# Reading a nanobody's interface with a bacterial DUF433 protein

The starting design is a 121-residue nanobody that rests its binding loops and neighbouring strands against helices and loops of a bacterial DUF433 domain-containing protein.

Starting nanobody: EVQLVESGGGVVQPGGSLRLSCAASGFTVENSALSWVRQAPGKGPEWVSYIIGKGGIIRYADSVKGRFTISRDNSKNTLYLQMNSLRPEDTALYYCAKPGALFYDDDFDLSSQGTLVTVSS

Target: MPARLLYNGSNEDPMPHWQPAAYKEYQWIVADPQLLGGKLAIRGTRLAVSLILECLAGGMTLDDIDQSFDCDFPRQALPEVLKVASEFTDSFHVAA

The two are predicted to dock like this:
């Protein structure tokens, strides 16, 4: 099996200009049904925001993430990952 | 040169156990995110479990939680899947996968050929 990166399919997507939809006004967070089933993801990658949060919670550095996924994780995305997590957790309420 | 080779499939009765192995070459399991994936006859691929070595991160599909255990042995550069309490619906071709520079719950860049697990009475 070839070790090439898959973005929107293995047979060369005929839509060369497709870009996932930005999530709200974020520069680095995307949400598109064709990417990760619509999960929030890091622009330019197929890495879910929730996966990055789990990695960080597990004590991984950004260098550990780069190595684990063979990627160059965009460091400027990290503040937005944290901000979007803050927004989601702030909106959650236990019933009352 | 970069390769995943799995083994350990076979026929087992319901309630039985099997352990699958996946030997990696060309990269280290310790520094990688790795998954087990299965494909039942006539169905699409289903993610089973993944491990991210450096973060101590392990996840399972709901259908296998409590019955399957993913693990690794860094000295043998090998990934394992211990499958207990097997059910007929676990019958599938099982393979291990390493995402390239990108990782999804359901997206894989490199995979092994697959080993058949058949659970039948």
């Amino acid at each position: 099996m070839p070790a090439r990166l898959l973005y929107n399919g293995s047979n060369e997507d005929p839509m060369p200009h497709w870009q996932p939809a930005a999530y709200k006004e974020y520069q680095w967070i995307v949400a598109d049904p064709q990417l990760l089933g619509g999960k929030l993801a890091i622009r330019g990658t197929r890495l879910a925001v929730s996966l990055i949060l789990e990695c960080l919670a597990g004590g991984m550095t950004l260098d550990d993430i780069d190595q684990s996924f063979d990627c160059d994780f965009p460091r400027q995305a990290l503040p937005e990952v944290l901000k979007v997590a803050s927004e989601f957790t702030d909106s959650f309420h236990v019933a009352a | 040169e970069v390769q995943l080779v799995e083994s350990g499939g076979g026929v087992v009765q319901p309630g039985g156990s099997l352990r699958l192995s996946c030997a990696a070459s060309g990269f280290t399991v310790e520094n990688s995110a790795l998954s087990w994936v299965r494909q039942a006859p006539g169905k699409g691929p289903e993610w089973v479990s993944y491990i991210i070595g450096k973060g101590g991160i392990i996840r399972y599909a709901d259908s296998v939680k409590g019955r399957f255990t993913i693990s690794r042995d860094n000295s043998k550069n090998t990934l394992y899947l211990q499958m207990n309490s097997l059910r007929p619906e676990d019958t599938a071709l099982y393979y291990c996968a390493k995402p390239g520079a990108l990782f999804y719950d359901d997206d894989f860049d490199l995979s092994s050929q697959g080993t058949l697990v058949t659970v039948s009475s």

Residues are numbered sequentially along each chain, not by an antibody scheme. The binder's Tyr50, Ile52 and Ile57 cover a largely hydrophobic patch that includes the target's Leu51, Cys55, Met60 and Phe69. Around it, the binder's Lys54, Arg59 and Lys98 form salt bridges with the target's Asp64, Glu54 and Asp70, respectively.

Every structure and binding effect here is computed, not measured. Each design is made from the best one so far, called the reference, and its mutations are kept only if it becomes the new reference.

## The helical face and its acidic rim

Design 1 makes Ile57→Pro, replacing a side chain that lies against the target's Glu54 and Cys55. If you were considering ordering it, would you expect better or worse binding?

Result: Neither; predicted binding is about the same. Proline touches the same residues, suggesting that a compact nonpolar ring can serve here. The pose shifts, and the binder's Lys54 loses some contacts at no evident cost.

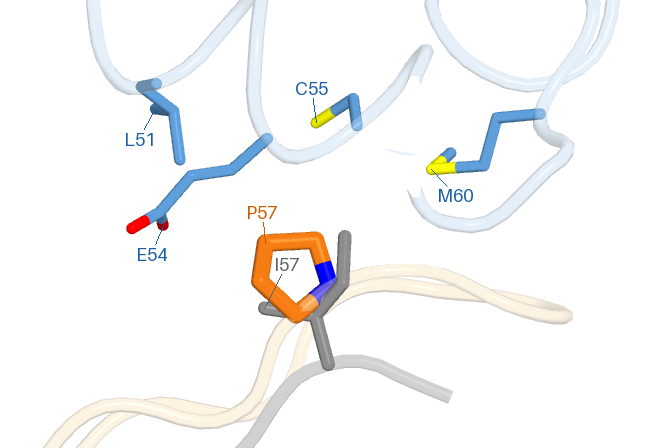
Ile57→Pro near the target's Glu54 and Cys55, with the old side chain gray, the new one orange and target residues blue. Here and below, any dashes link polar atoms that lie close in one sampled model; the text goes by what most predictions agree on, which may be fewer bonds.

Design 2 combines Tyr50→Met and Lys54→Arg. The tyrosine touches the target's Leu51 and hydrogen-bonds to its Glu54; the lysine meets its Met60, Asp64 and Gln67. Would this bind better or worse than the reference?

Result: About the same, as modelled. In a shifted pose, methionine reaches the target's Tyr7 and arginine has no steady partner. New contacts with the target's Leu51, Cys55 and Gly58 may offset the losses.

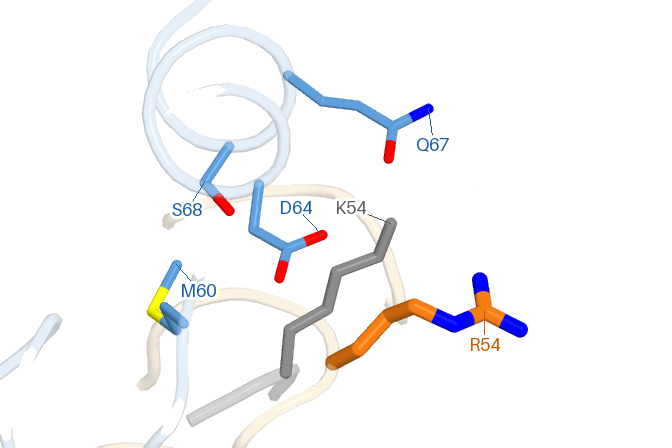
Lys54→Arg beside the target's Met60, Asp64, Gln67 and Ser68.

Design 3 pairs Ala33→Asn with Lys98→Asn. The alanine shares a backbone hydrogen bond with the target's Ser68 and touches its Phe69, while the lysine pairs with its Asp70. Gain, loss or wash?

Result: A large predicted loss. No reliable pose emerges. Neutral asparagine cannot replace the lysine's salt bridge, but either mutation could be responsible.

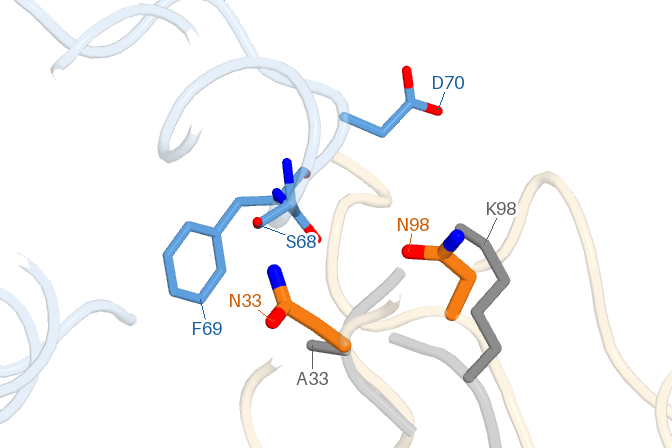
Ala33→Asn and Lys98→Asn near the target's Ser68, Phe69 and Asp70.

Design 4 carries Ser32→Gln and Ala33→Ile. The serine only grazes the target's Ser68, to which the alanine's backbone bonds. Before ordering, would you bet on stronger or weaker binding?

Result: Weaker; predicted binding drops. The complex cannot be modelled with confidence. Branched isoleucine may fit poorly beside the target's Phe69, though its effect cannot be separated from the glutamine's.

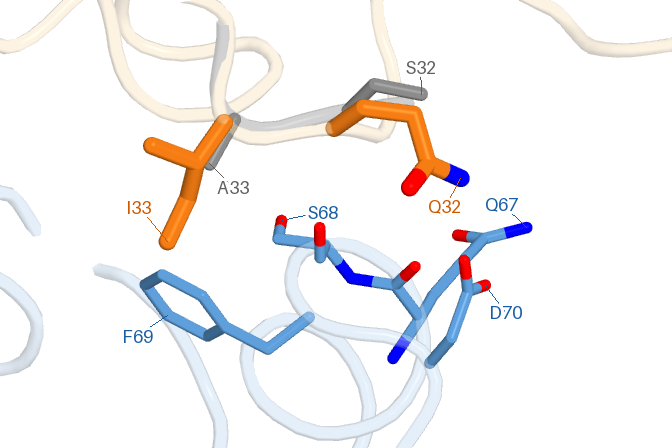
Ser32→Gln and Ala33→Ile, laid onto the earlier pose, near the target's Gln67 through Asp70.

Design 5 makes Ile57→Asp, at the position resting on the target's Glu54 and Cys55. Would it bind better or worse than the reference?

Result: Far worse in the prediction, with no dependable pose. Aspartate probably removes nonpolar contact while bringing a negative charge up to the target's Glu54. The tolerated proline does neither.

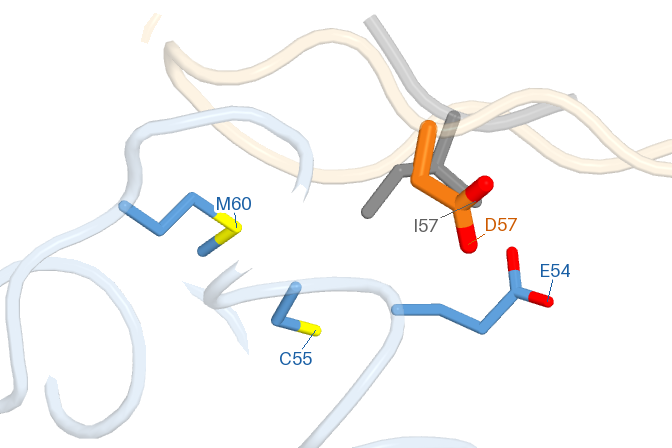
Ile57→Asp beside the target's Glu54, Cys55 and Met60.

Design 6 makes Lys54→Arg alone. The lysine lies on the target's Met60, pairs with its Asp64 and hydrogen-bonds to its Gln67. A quick check: gain, loss or wash?

Result: A predicted wash. The pose shifts and the hydrogen bond goes, but arginine keeps the packing and salt bridge, as might be expected of another long, positive side chain.

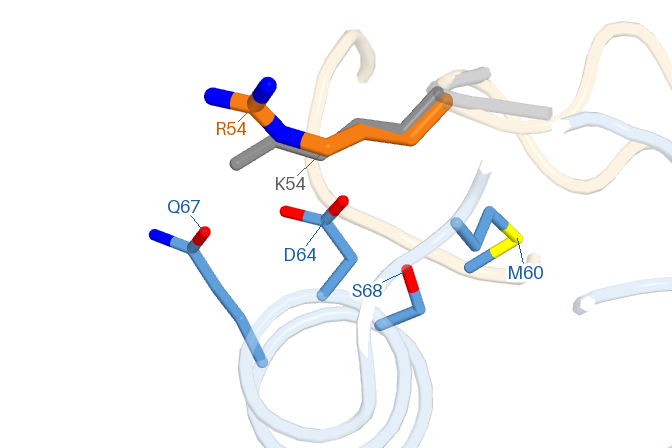
Lys54→Arg with the target's Met60, Asp64 and Gln67.

Design 7 makes Lys54→Asn, again opposite the target's Met60, Asp64 and Gln67. If you ordered this one, should you expect better or worse binding?

Result: Worse; computed binding falls. Asparagine finds no lasting partner, although the shifted binder picks up contacts with the target's Ser68 and Gly44. Since design 2 tolerates an unpaired arginine, positive charge near this acidic rim may matter more than a fixed salt bridge.

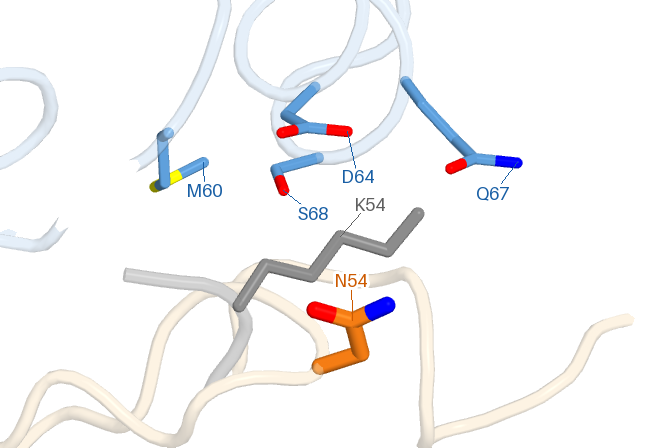
Lys54→Asn near the target's Met60, Asp64 and Gln67.

## The binder's long loop and its neighbours

Design 8 joins Ala33→His with Gly100→Asp. The alanine meets the target's Ser68 and Phe69, while the glycine has no consistent contact. Would the pair bind better or worse than the reference?

Result: Neither; the prediction is about level. Histidine preserves alanine's contacts, so position 33 need not be tiny. Aspartate forms a salt bridge with the target's Arg4, perhaps balancing the contacts that the binder's Lys54 loses as the pose moves.

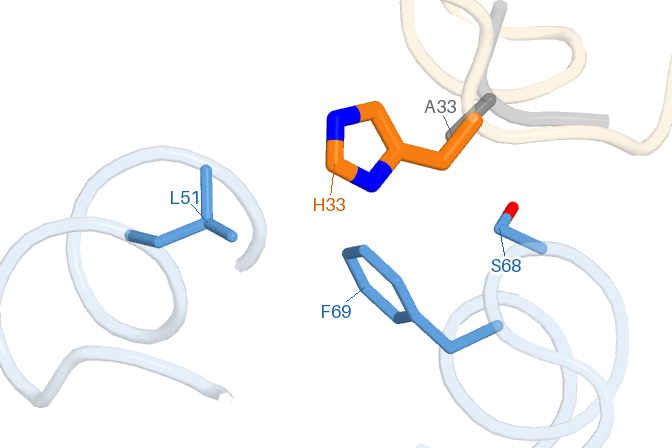
Ala33→His among the target's Leu51, Ser68 and Phe69.

Design 9 combines Lys54→Arg with Leu102→Tyr. The lysine pairs with the target's Asp64, and the leucine just brushes its Gly44, Thr45 and Arg46. Gain, loss or wash?

Result: A predicted gain, and this becomes the reference. In a shifted pose, tyrosine lies against the target's Thr45 and Cys71 and hydrogen-bonds to the backbone of its Asp72. The binder's Phe103 gains the target's Pro20 and Gly44, while arginine only skims the target's Gln67. Because Lys54→Arg alone changes little, the likely source is tyrosine, with its broad ring and polar tip.

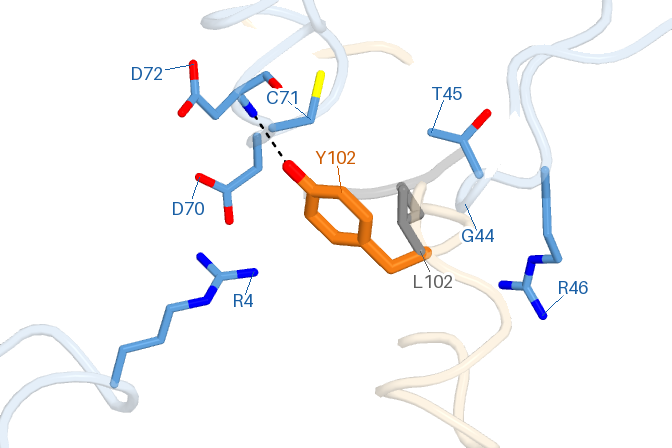
Leu102→Tyr near the target's Thr45, Arg46, Cys71 and Asp72.

## Around the target's Met60 and Leu51

Design 10 makes Gly53→Asn and Ile57→Ala. The glycine has no regular partner, and the isoleucine touches the target's Glu54 and Cys55. Weighing an order, would you expect binding to rise or fall?

Result: Predicted binding falls. Asparagine adds a hydrogen bond to the target's Ser68, but alanine scarcely reaches its Glu54. Lost packing may outweigh the new bond, though neither mutation is tested alone.

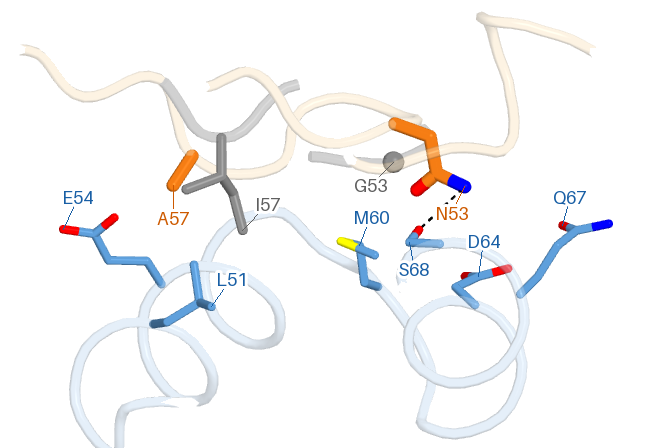
Gly53→Asn and Ile57→Ala, with the old binder laid onto the new pose, near the target's Glu54, Met60 and Ser68.

Design 11 makes Gly55→Gln, at a position with no steady hold on the target. Would it bind better or worse than the reference?

Result: Far better, as predicted, making this the new reference. Glutamine rests on the target's Met60 and hydrogen-bonds to its Asp64, while the binder's Ile57 leaves the target's Glu54. Glutamine seems to suit this boundary, offering methylene groups to a hydrophobic residue and an amide to an acid.

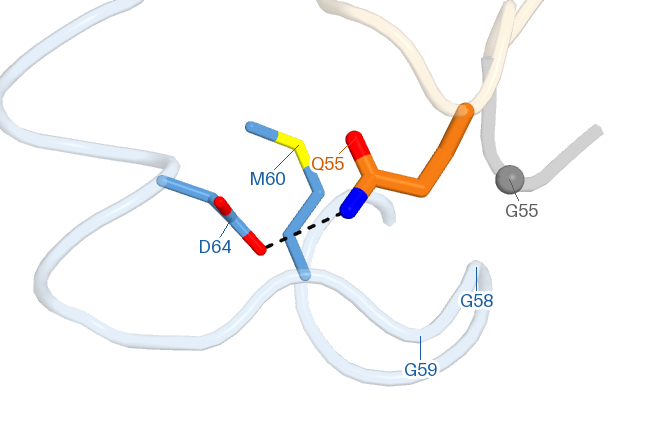
Gly55→Gln beside the target's Gly58, Gly59, Met60 and Asp64.

Design 12 makes Tyr50→Lys, replacing a ring that sits against the target's Leu51. Is that a gain, a loss or a wash?

Result: A modelled loss. Lysine makes no stable contact. With methionine tolerated earlier, this suggests that the position prefers a sizeable, uncharged side chain able to cover nonpolar surface.

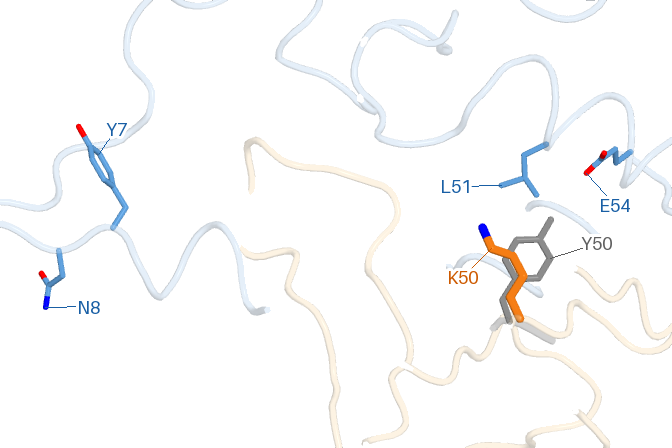
Tyr50→Lys near the target's Tyr7, Asn8, Leu51 and Glu54.

Design 13 pairs Ile52→Thr with Ile57→Arg. In this reference, the first isoleucine touches the target's Cys55, Met60 and Phe69, and the second its Gly58 and Met60. Would you order it expecting better binding, or worse?

Result: Much worse; predicted binding drops sharply and no trustworthy pose is found. Both mutations put polar groups over the hydrophobic patch, a plausible cause, although their shares are unknown.

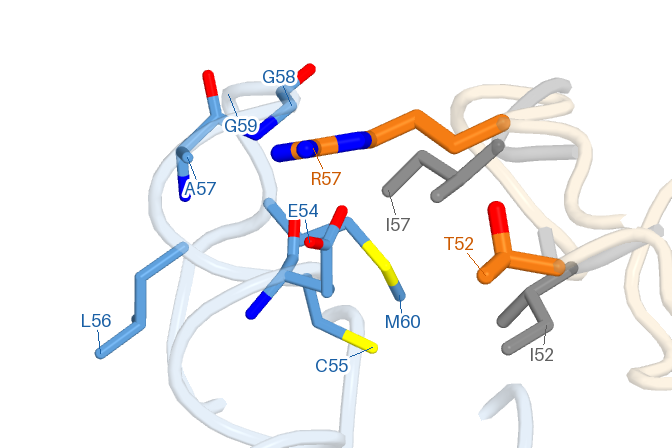
Ile52→Thr and Ile57→Arg, laid onto the earlier pose, along the target's Glu54 through Met60.

## Across the target's loops and helices

Design 14 carries Arg54→Pro and Tyr102→Gly. The arginine now pairs with the target's Asp64, and the tyrosine engages its Thr45, Cys71 and Asp72. Better or worse than the reference?

Result: Worse, by prediction. Both new residues make only glancing contact, and the binder's Gly100 loses its backbone hydrogen bond to the target's Arg46. Removing the ring may loosen the loop, but proline could contribute too.

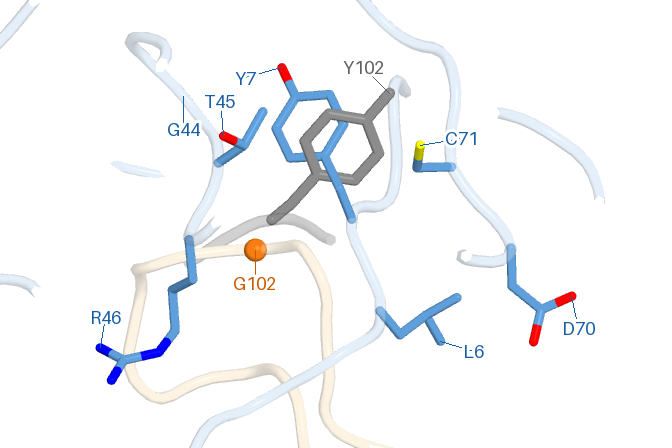
Tyr102→Gly near the target's Gly44, Thr45, Arg46 and Cys71.

Design 15 makes Ala33→Thr and Lys98→Phe. The alanine still meets the target's Ser68 and Phe69, and the lysine its Asp70. Gain, loss or wash?

Result: A large computed loss, without a convincing pose. As in design 3, the lysine's charge is removed, which hints that its salt bridge matters. Both designs also alter position 33, however, so the cause stays open.

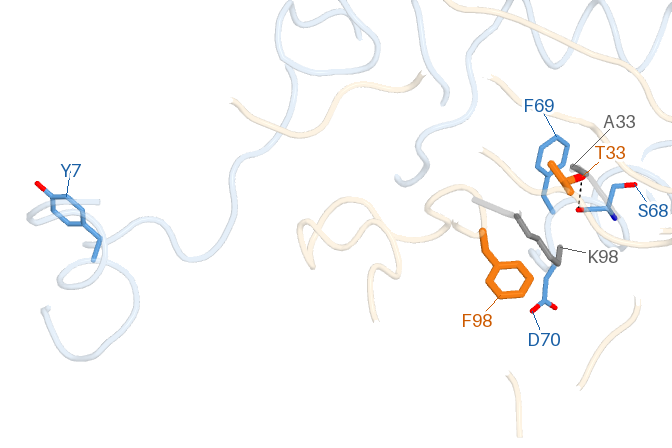
Ala33→Thr and Lys98→Phe with the target's Tyr7, Ser68, Phe69 and Asp70.

Design 16 combines Ile52→Leu and Gly100→Asp. The isoleucine spans the target's Cys55, Met60 and Phe69, while the glycine's backbone bonds to its Arg46. If you ordered it, would you expect stronger or weaker binding?

Result: Neither; predicted binding holds about steady. Leucine retains only the target's Phe69, aspartate hardly engages, and the binder's Asp109 loses its salt bridge to the target's Arg46. New contacts from the binder's Trp47 and Phe103 to the target's Leu6 and Trp18, respectively, may compensate.

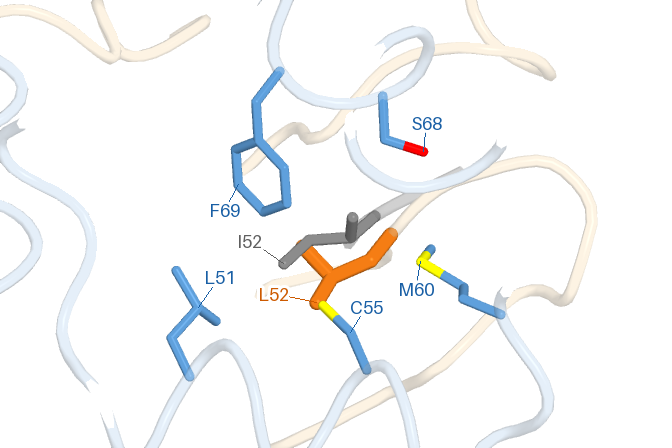
Ile52→Leu among the target's Leu51, Cys55, Met60 and Phe69.

Design 17 joins Tyr50→Lys with Arg54→Ser, changing residues that contact the target's Leu51 and Asp64, respectively. Would it bind better or worse than the reference?

Result: Worse than the reference, as computed. The pose shifts, lysine only grazes the target's Leu51, and serine has no steady partner. Tyr50→Lys is unfavorable alone, so it may be enough to explain the drop.

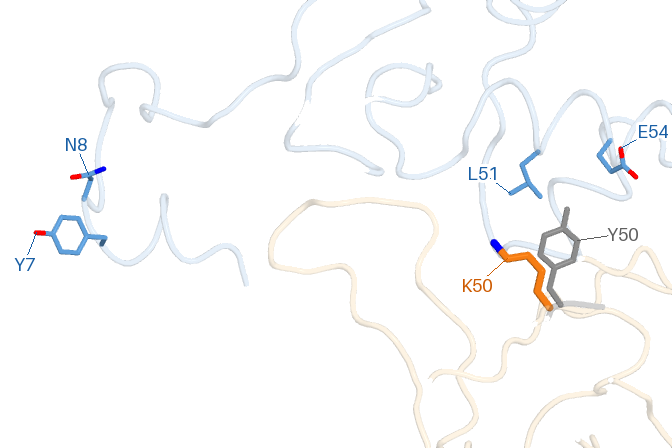
Tyr50→Lys beside the target's Tyr7, Leu51 and Glu54.

Design 18 makes Arg54→Gln, at the residue paired with the target's Asp64. Gain, loss or wash?

Result: A predicted wash. Gln54 of the binder makes no lasting contact, while its Trp47 reaches the target's Tyr7 and its Gln55 the target's Gly59. Unlike in design 7, charge here seems dispensable, perhaps because the binder's Gln55 now engages the target's Asp64.

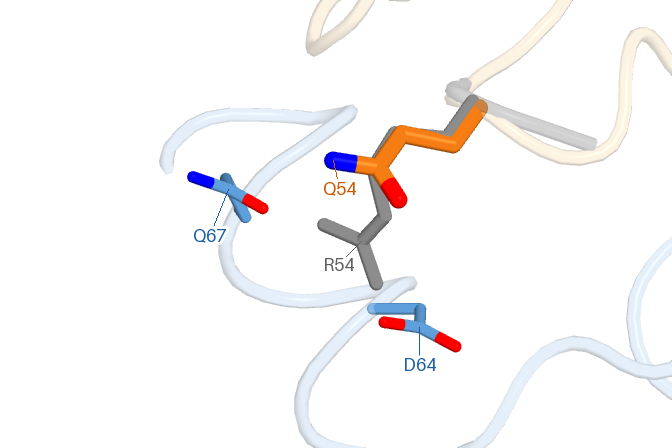
Arg54→Gln near the target's Asp64 and Gln67.

## The whole interface

The best design is design 11, carrying Lys54→Arg, Gly55→Gln and Leu102→Tyr. It is predicted to bind far better than the start, with moderate confidence in the modelled interface.

Final nanobody: EVQLVESGGGVVQPGGSLRLSCAASGFTVENSALSWVRQAPGKGPEWVSYIIGRQGIIRYADSVKGRFTISRDNSKNTLYLQMNSLRPEDTALYYCAKPGAYFYDDDFDLSSQGTLVTVSS

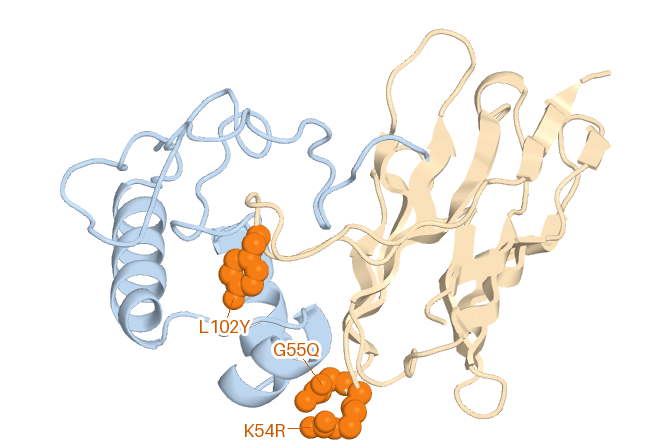
The final complex, with the target pale blue, the binder pale orange and the side chains that differ from the start as orange spheres.

The predictions favor side chains that combine packing with a hydrogen bond where the starting binder has little contact: glutamine at 55 for the target's Met60 and Asp64, and tyrosine at 102 for its Thr45, Cys71 and Asp72. The binder's Phe103 also lies broadly across the target's loops, though it is never mutated.

Over the hydrophobic patch, they favor largely nonpolar residues at binder positions 50, 52 and 57. They disfavor lysine at 50, aspartate at 57, and polar replacements at 52 and 57 together.

At the acidic rim, they favor keeping the binder's Ala33 and Lys98, since changing both is very costly, although histidine at 33 is tolerated in one pairing. Position 54 appears to prefer lysine or arginine at first, but with glutamine at 55, a neutral glutamine there is predicted to serve about as well.